Engineer: The target is a thermonuclease family protein from Rhizobiaceae: MPVPSVDRQATTAAIDRDAVRPPAPIPAAVQITMCGSGARINCVVDGDTIWLGGQNIRIADIDTPEIFSPQCAAERERGERAARRLQQLVNAGPIELRRGLRDEDRYGRKLRTLHRGGRSLGDILVAEGLARKWDGARRGWCA

The starting design is a 75-residue minibinder: QTLEEILSNPERAEAFIERFLSSSEEERVRMAREKAGPNAQDIARDVYQKNEEEYRKNPRAAELMKRFIRALKDP

The two are predicted to dock like this:
Amino acid sequence: MPVPSVDRQATTAAIDRDAVRPPAPIPAAVQITMCGSGARINCVVDGDTIWLGGQNIRIADIDTPEIFSPQCAAERERGERAARRLQQLVNAGPIELRRGLRDEDRYGRKLRTLHRGGRSLGDILVAEGLARKWDGARRGWCA
Amino acid sequence: QTLEEILSNPERAEAFIERFLSSSEEERVRMAREKAGPNAQDIARDVYQKNEEEYRKNPRAAELMKRFIRALKDP
């Protein structure tokens, strides 16, 4: 039974267990929350906007329904589902941030796509009906 | 005056947003970044939510604020 010889330790893996007591559990990773009224460091604003490491990120490959200024109840409801689903996806494991040609949008938000295992998290939201691919034009979410 | 201060008063928000929406794309970017740096949309959303009752009493300002937040969403 092969065991990988490459050690891909998290930052806390440096704790060495020289003591005779049982090893302490690895501290839980910081979980991303929904954004509140305090300082924003690691939280979801809506399905295409997130704060990571204190950076305001527009998820560049998708557009999601509005939560704060919806044009109809259906838009708000789907936007809320998209935001919570994004939170779940980010919290499910490590993600890879990718940058395209532009580092920032016109208003100064960082432009990134979020990936896991080579698959865009934005693509997952699109497949679930919670986002659309961003092609340069906004489309409505109301009938 | 900061964007937060402007938008906390729906009547001031109304005037600012009317100028913003009637401006060229380049001027919109300048106006937003001058007042809020890279955080204009985030500030607008937060202020709208915090002042929901005042905006409810002023439907025109509320409609303009929704248009403002949507205009800032495009990357």

How does it sit on the target?

Analyst: Every structure and binding outcome here is computed rather than measured. The binder's third helix lies against target Arg106 and Tyr107, while its fourth runs past target Arg40, Trp51 and Phe68. From the fifth helix, Arg70 pairs with target Glu75, Leu72 rests on target Tyr107, and Lys73 reaches an acidic cluster of target Asp48, Asp63 and Glu66. The binder's tail meets target Trp134 and Arg138. This design is our first baseline.

Engineer: If we put aspartate in place of the binder's Glu25, do we lose affinity?

Analyst: No, predicted affinity is kept. The shorter acid on the third helix gives up the salt bridge to target Arg106 and only grazes it. That bridge may be dispensable, though a new one between binder Asp46 and target Arg40 could compensate. The baseline stays.

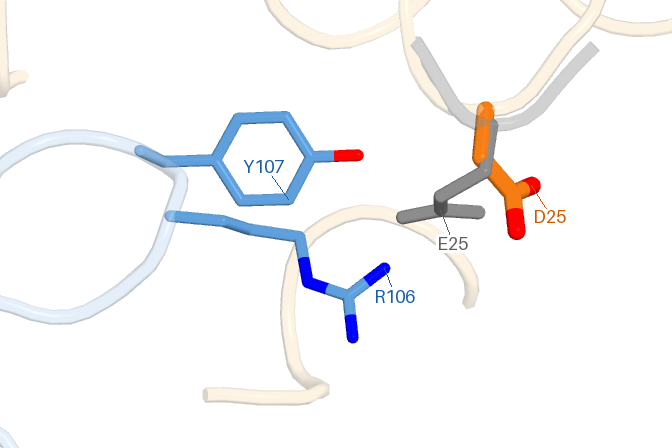
Aspartate (orange) in place of Glu25 (gray), with target Arg106 and Tyr107 in blue. Only one of the repeated predictions is pictured each time, with dashes for its possible hydrogen bonds; the text goes by what most predictions agree on, which may be fewer bonds.

Engineer: Does the candidate with asparagine in place of Asp42 bind less well than the baseline?

Analyst: Yes, it is predicted to bind less well. Asp42, on the fourth helix, lies against target Trp51 and forms a salt bridge with target Arg40. Asparagine, similar in size but neutral, keeps only the tryptophan contact, which suggests that the charge matters.

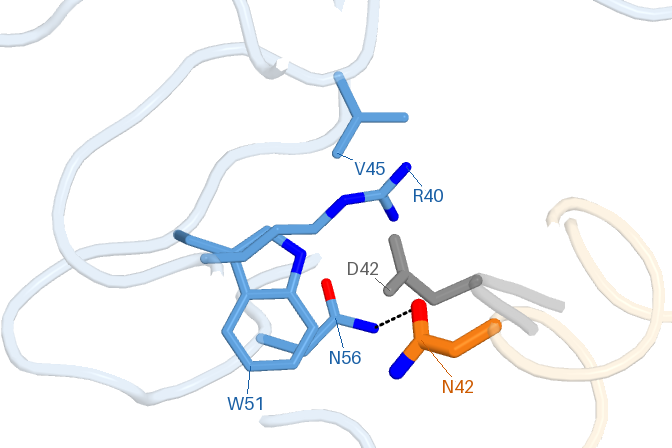
Asparagine in place of Asp42, with target Arg40 and Trp51.

Engineer: Claim: the candidate with isoleucine in place of Lys73 and the baseline bind about equally. True or false?

Analyst: False; the candidate is predicted to bind worse. Lysine pairs with the acidic cluster and hydrogen-bonds to the backbone of target Thr64. Isoleucine touches target Glu66 and Arg138 but has no charge to offer the acids, the likely reason for the loss.

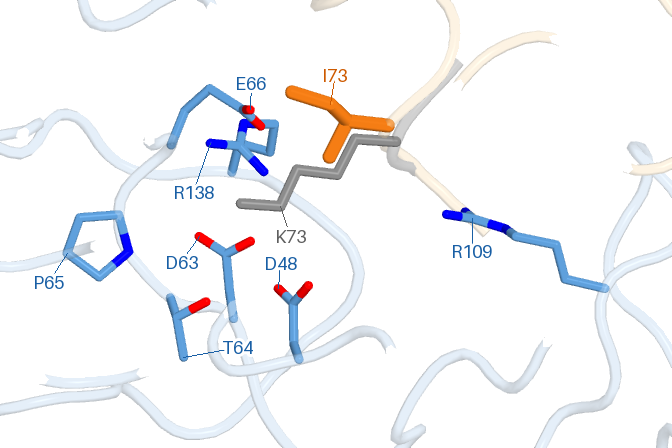
Isoleucine in place of Lys73, with target Asp48, Asp63, Thr64 and Glu66.

Engineer: Is valine in place of Ala71 predicted to strengthen or weaken binding?

Analyst: Neither; predicted binding stays about the same. At this fifth-helix position both residues merely brush target Tyr107, so the extra hydrophobic bulk finds no new partner. Valine is not carried forward.

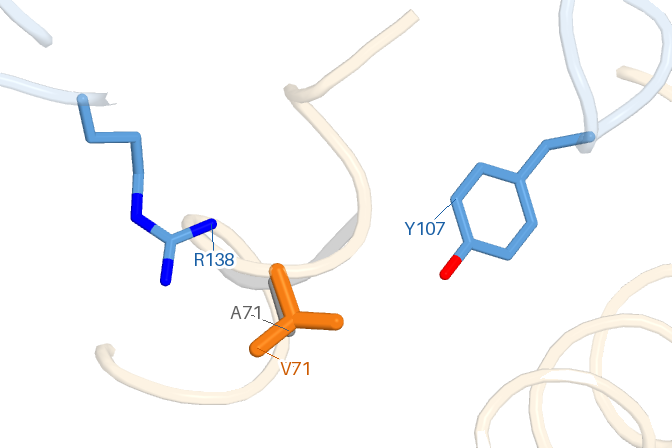
Valine in place of Ala71, with target Tyr107 and Arg138.

Engineer: Explain briefly how valine in place of Glu25, with phenylalanine in place of Arg45, changes binding.

Analyst: The pair erodes predicted binding. Valine loses the salt bridge to target Arg106, although binder Glu26 takes it up. On the fourth helix, phenylalanine keeps arginine's contact with target Phe68 but loses target Val45 and the bridges to target Asp46 and Glu66. Neither substitution can be blamed alone.

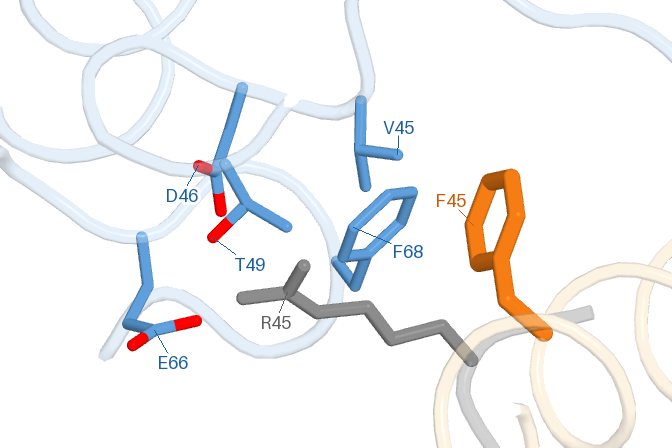
Phenylalanine in place of Arg45, with target Asp46, Glu66 and Phe68.

Engineer: If we put asparagine in place of both Leu72 and Asp74, do we lose affinity?

Analyst: Yes, predicted affinity falls. In the baseline, Leu72 rests on target Tyr107, and Asp74 lies against target Trp134 while pairing with target Arg138. Removing a hydrophobic contact and a charge together may loosen this end of the binder, but the candidate has no reliable modelled placement to confirm that.

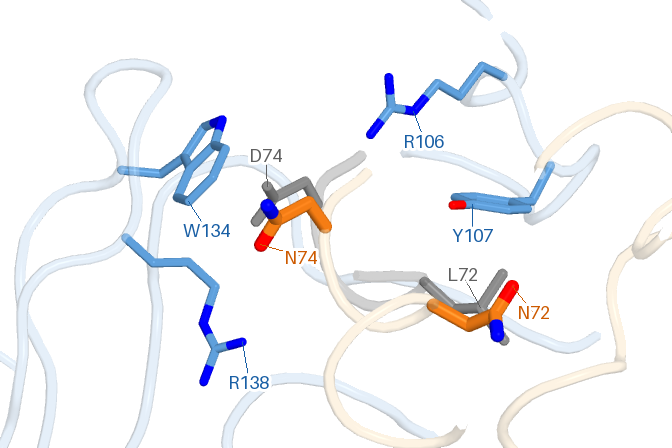
Asparagine in place of Leu72 and Asp74, with target Tyr107, Trp134 and Arg138.

Engineer: With alanine in place of Ile69 and glutamate in place of Arg70, does the candidate bind less well?

Analyst: Yes, far less well in the prediction, and its position on the target is uncertain. Ile69 ordinarily touches target Ser69, while Arg70 hydrogen-bonds to that serine's backbone and pairs with target Glu75. Glutamate would plausibly repel that acid, though trimming the isoleucine may also contribute.

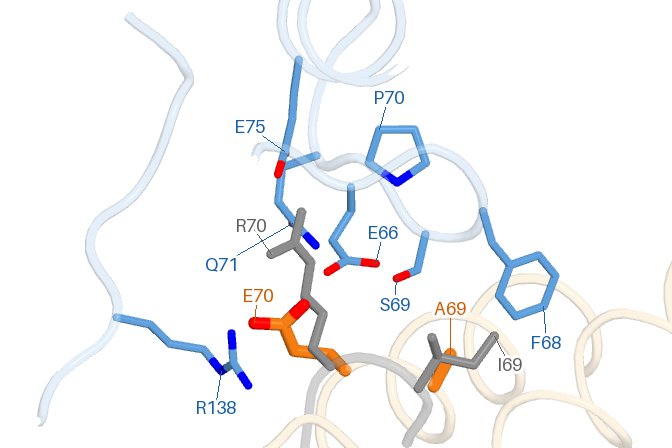
Alanine in place of Ile69 and glutamate in place of Arg70, with target Ser69, Gln71 and Glu75.

Engineer: Claim: phenylalanine in place of Ile69, with alanine in place of Leu72, leaves binding about equal. True or false?

Analyst: False; computed binding is worse. Position 69 trades target Ser69 for target Phe68, while alanine hardly reaches target Tyr107 and loses leucine's backbone hydrogen bond to target Arg109. Losing leucine is a plausible cause, but this pair does not isolate it.

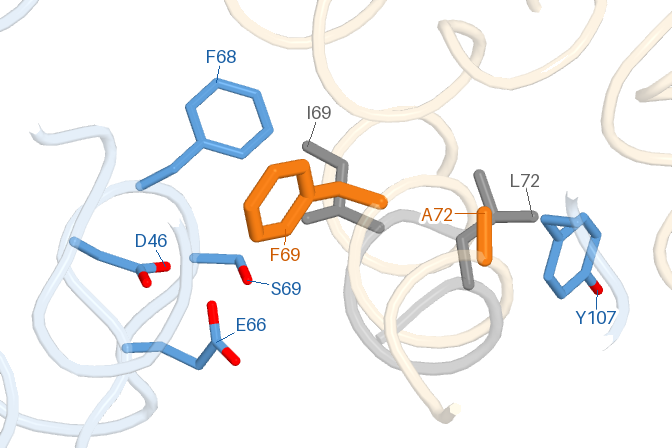
Phenylalanine in place of Ile69 and alanine in place of Leu72, with target Phe68, Ser69 and Tyr107.

Engineer: Is valine in place of Arg45 predicted to strengthen or weaken binding?

Analyst: Neither; predicted binding is about level, and the starting design remains the baseline. Valine still meets target Phe68 but gives up the salt bridges to target Asp46 and Glu66. Those bridges apparently bring little net benefit, perhaps because pairing charges means stripping water from them.

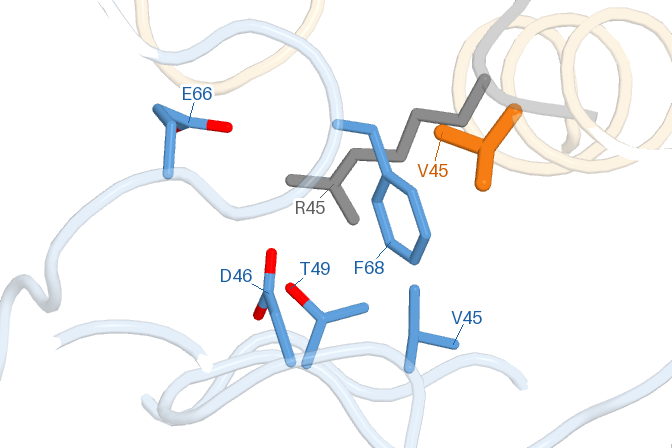
Valine in place of Arg45, with target Asp46, Glu66 and Phe68.

Engineer: How does lysine in place of Glu25, with glycine in place of Arg33, change binding?

Analyst: It sharply erodes predicted binding, leaving no trustworthy bound arrangement. Lysine puts a positive charge where glutamate pairs with target Arg106. Glycine removes a side chain that lies on target Tyr107 and may also destabilize the third helix. Either or both could be responsible.

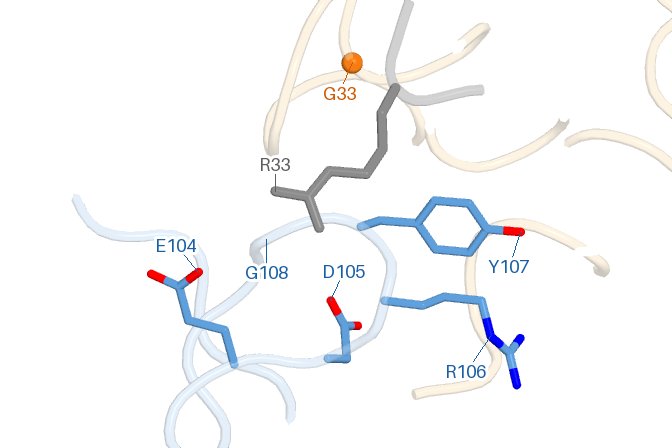
Glycine in place of Arg33, with target Arg106 and Tyr107.

Engineer: If we put arginine in place of Leu72, do we lose affinity?

Analyst: Yes, predicted affinity falls steeply. The complex is too uncertain to read new contacts, but leucine's seat against target Tyr107 probably suits a long, charged side chain poorly. A preference for leucine's hydrophobic bulk also fits the candidates carrying asparagine or alanine here.

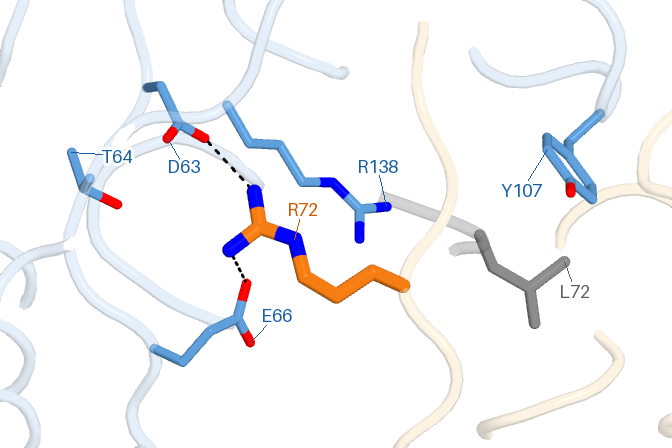
Arginine in place of Leu72, with target Glu66, Tyr107 and Arg138.

Engineer: With alanine in place of Arg28 and glutamate in place of Ala71, does the candidate bind less well?

Analyst: No, it is predicted to bind better, and it becomes the baseline. Both original residues only skim target Tyr107. Alanine on the third helix makes no lasting contact, while glutamate gains a salt bridge to target Arg138, something valine cannot offer. That is a tempting explanation, but removing arginine near a basic stretch of the target may help too.

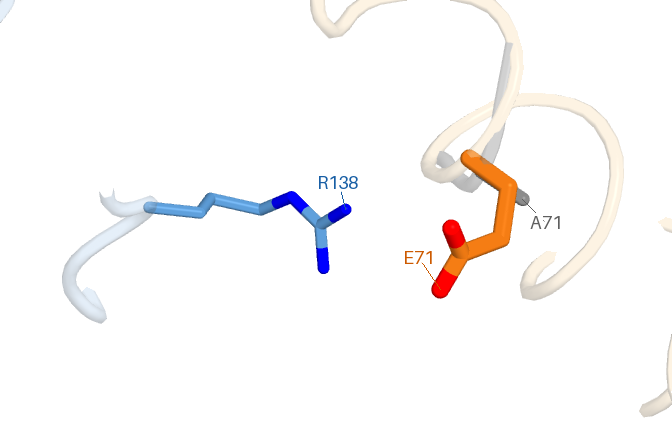
Glutamate in place of Ala71, with target Arg138.

Engineer: Claim: the candidate with isoleucine in place of Arg45 and this baseline bind about equally. True or false?

Analyst: False; the candidate is predicted to bind better, and isoleucine is carried forward. It keeps target Phe68 while dropping the contact with target Val45 and the bridge to target Asp46. Elsewhere, target Arg106 gains a salt bridge with binder Glu71 and a hydrogen bond with the backbone of binder Asp74. Isoleucine may fit better than valine or phenylalanine, but all touch Phe68, and those candidates use the earlier baseline, so local contacts do not settle why.

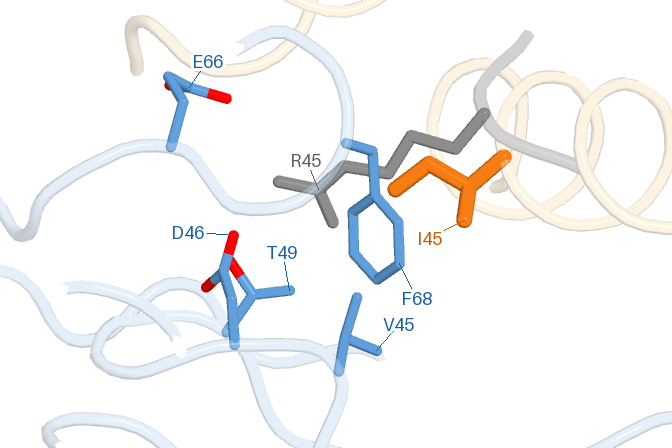
Isoleucine in place of Arg45, with target Val45, Asp46 and Phe68.

Engineer: Is alanine in place of Ser22 predicted to strengthen or weaken binding?

Analyst: Neither; predicted binding is much the same. This second-helix position has no consistent contact with the target before or after, and the baseline keeps serine.

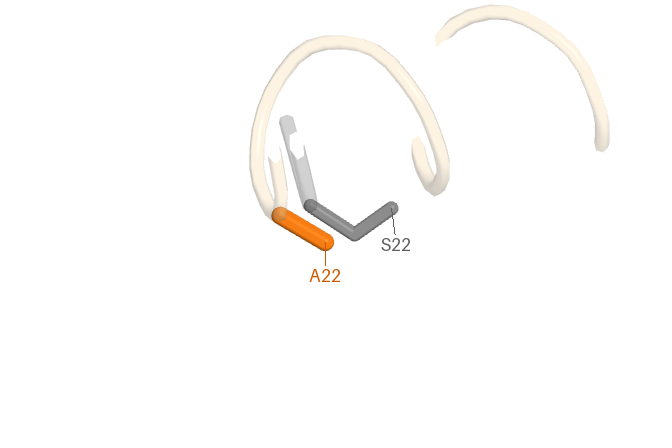
Alanine in place of Ser22, with no target residue close enough to draw.

Engineer: Explain briefly how proline in place of Ala15 changes binding.

Analyst: It leaves predicted binding about as is, and is not adopted. Neither residue engages the target from this spot on the second helix. Proline often disrupts helices, so this need not mean it is harmless to folding.

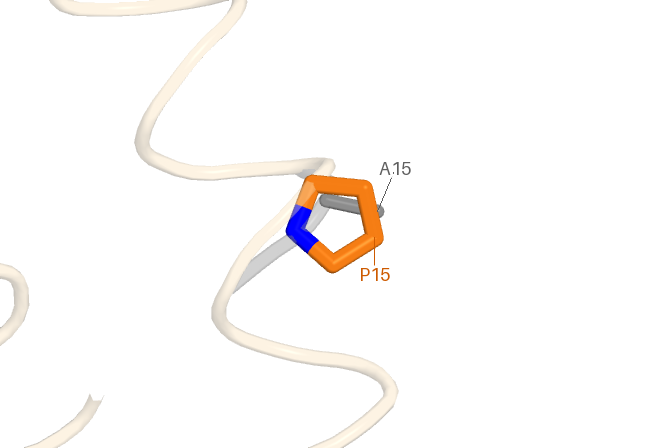
Proline in place of Ala15, with no target residue close enough to draw.

Engineer: If we put tryptophan in place of Lys73, do we lose affinity?

Analyst: Yes, predicted affinity drops greatly, and no dependable binding geometry emerges. In this baseline, lysine pairs with target Asp46, Asp48 and Glu66. Tryptophan, like isoleucine, lacks the charge, and its large ring system probably crowds the site as well.

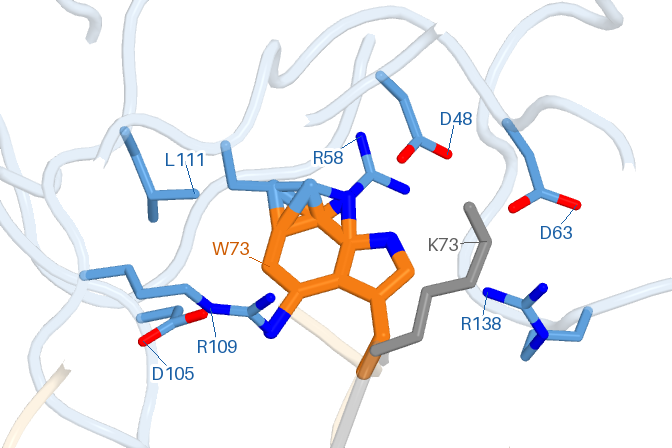
Tryptophan in place of Lys73, with target Asp48, Arg58 and Asp63.

Engineer: Does the candidate with glycine in place of Val29 bind less well than the baseline?

Analyst: No, it is predicted to bind better, and glycine is kept. Valine presses against target Arg106 and Tyr107 from the third helix, whereas glycine scarcely meets them. The backbones of binder Lys66 and Glu71 gain hydrogen bonds to target Ser69 and Tyr107 respectively, while other contacts go, including binder Glu25's bridge to target Arg106. Removing bulk may let the binder settle differently, though that is an inference.

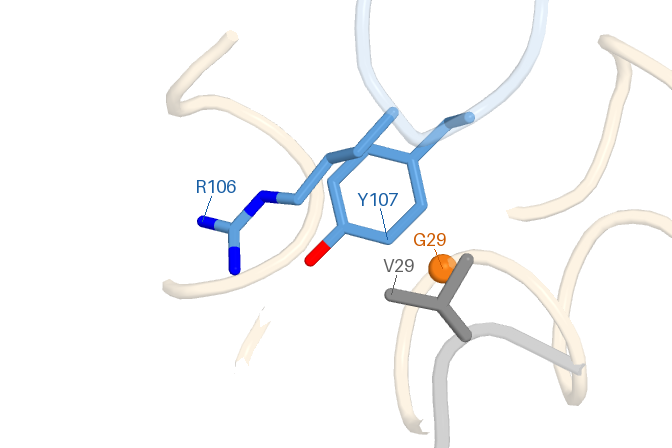
Glycine in place of Val29, with target Arg106 and Tyr107.

Engineer: Which design is best overall?

Analyst: The one with alanine in place of Arg28, glycine in place of Val29, isoleucine in place of Arg45 and glutamate in place of Ala71. It is predicted to bind far better than the start, with a confidently modelled interface. Its sequence is: QTLEEILSNPERAEAFIERFLSSSEEEAGRMAREKAGPNAQDIAIDVYQKNEEEYRKNPRAAELMKRFIRELKDP

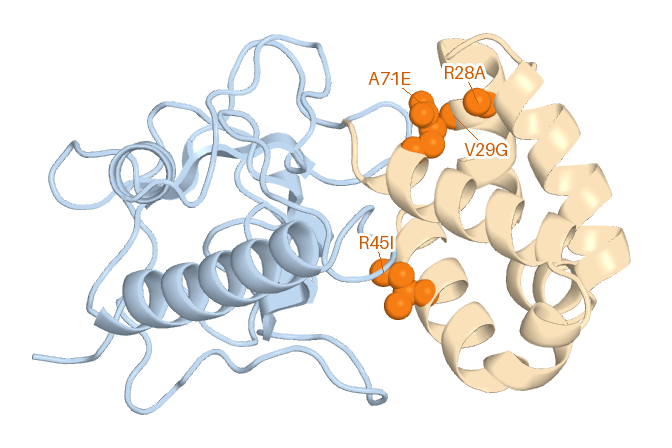
The final complex, with the target pale blue, the binder pale orange and side chains that differ from the start as orange spheres.

Engineer: What does this target want from a binder?

Analyst: The predictions favor lysine at binder position 73 for the target's acidic cluster, leucine at 72 against target Tyr107, and an acid at 42 beside target Arg40. They also favor isoleucine at 45 against target Phe68 and, at least in this setting, glycine at 29. On the weaker evidence of paired substitutions, they favor keeping binder Arg33, Ile69, Arg70 and Asp74, and combining alanine at 28 with glutamate at 71, which faces target Arg106 and Arg138.

They argue against hydrophobic replacements at 73, arginine at 72 and a neutral amide at 42, and more tentatively against shrinking the leucine at 72 or reversing the charges at 25 and 70.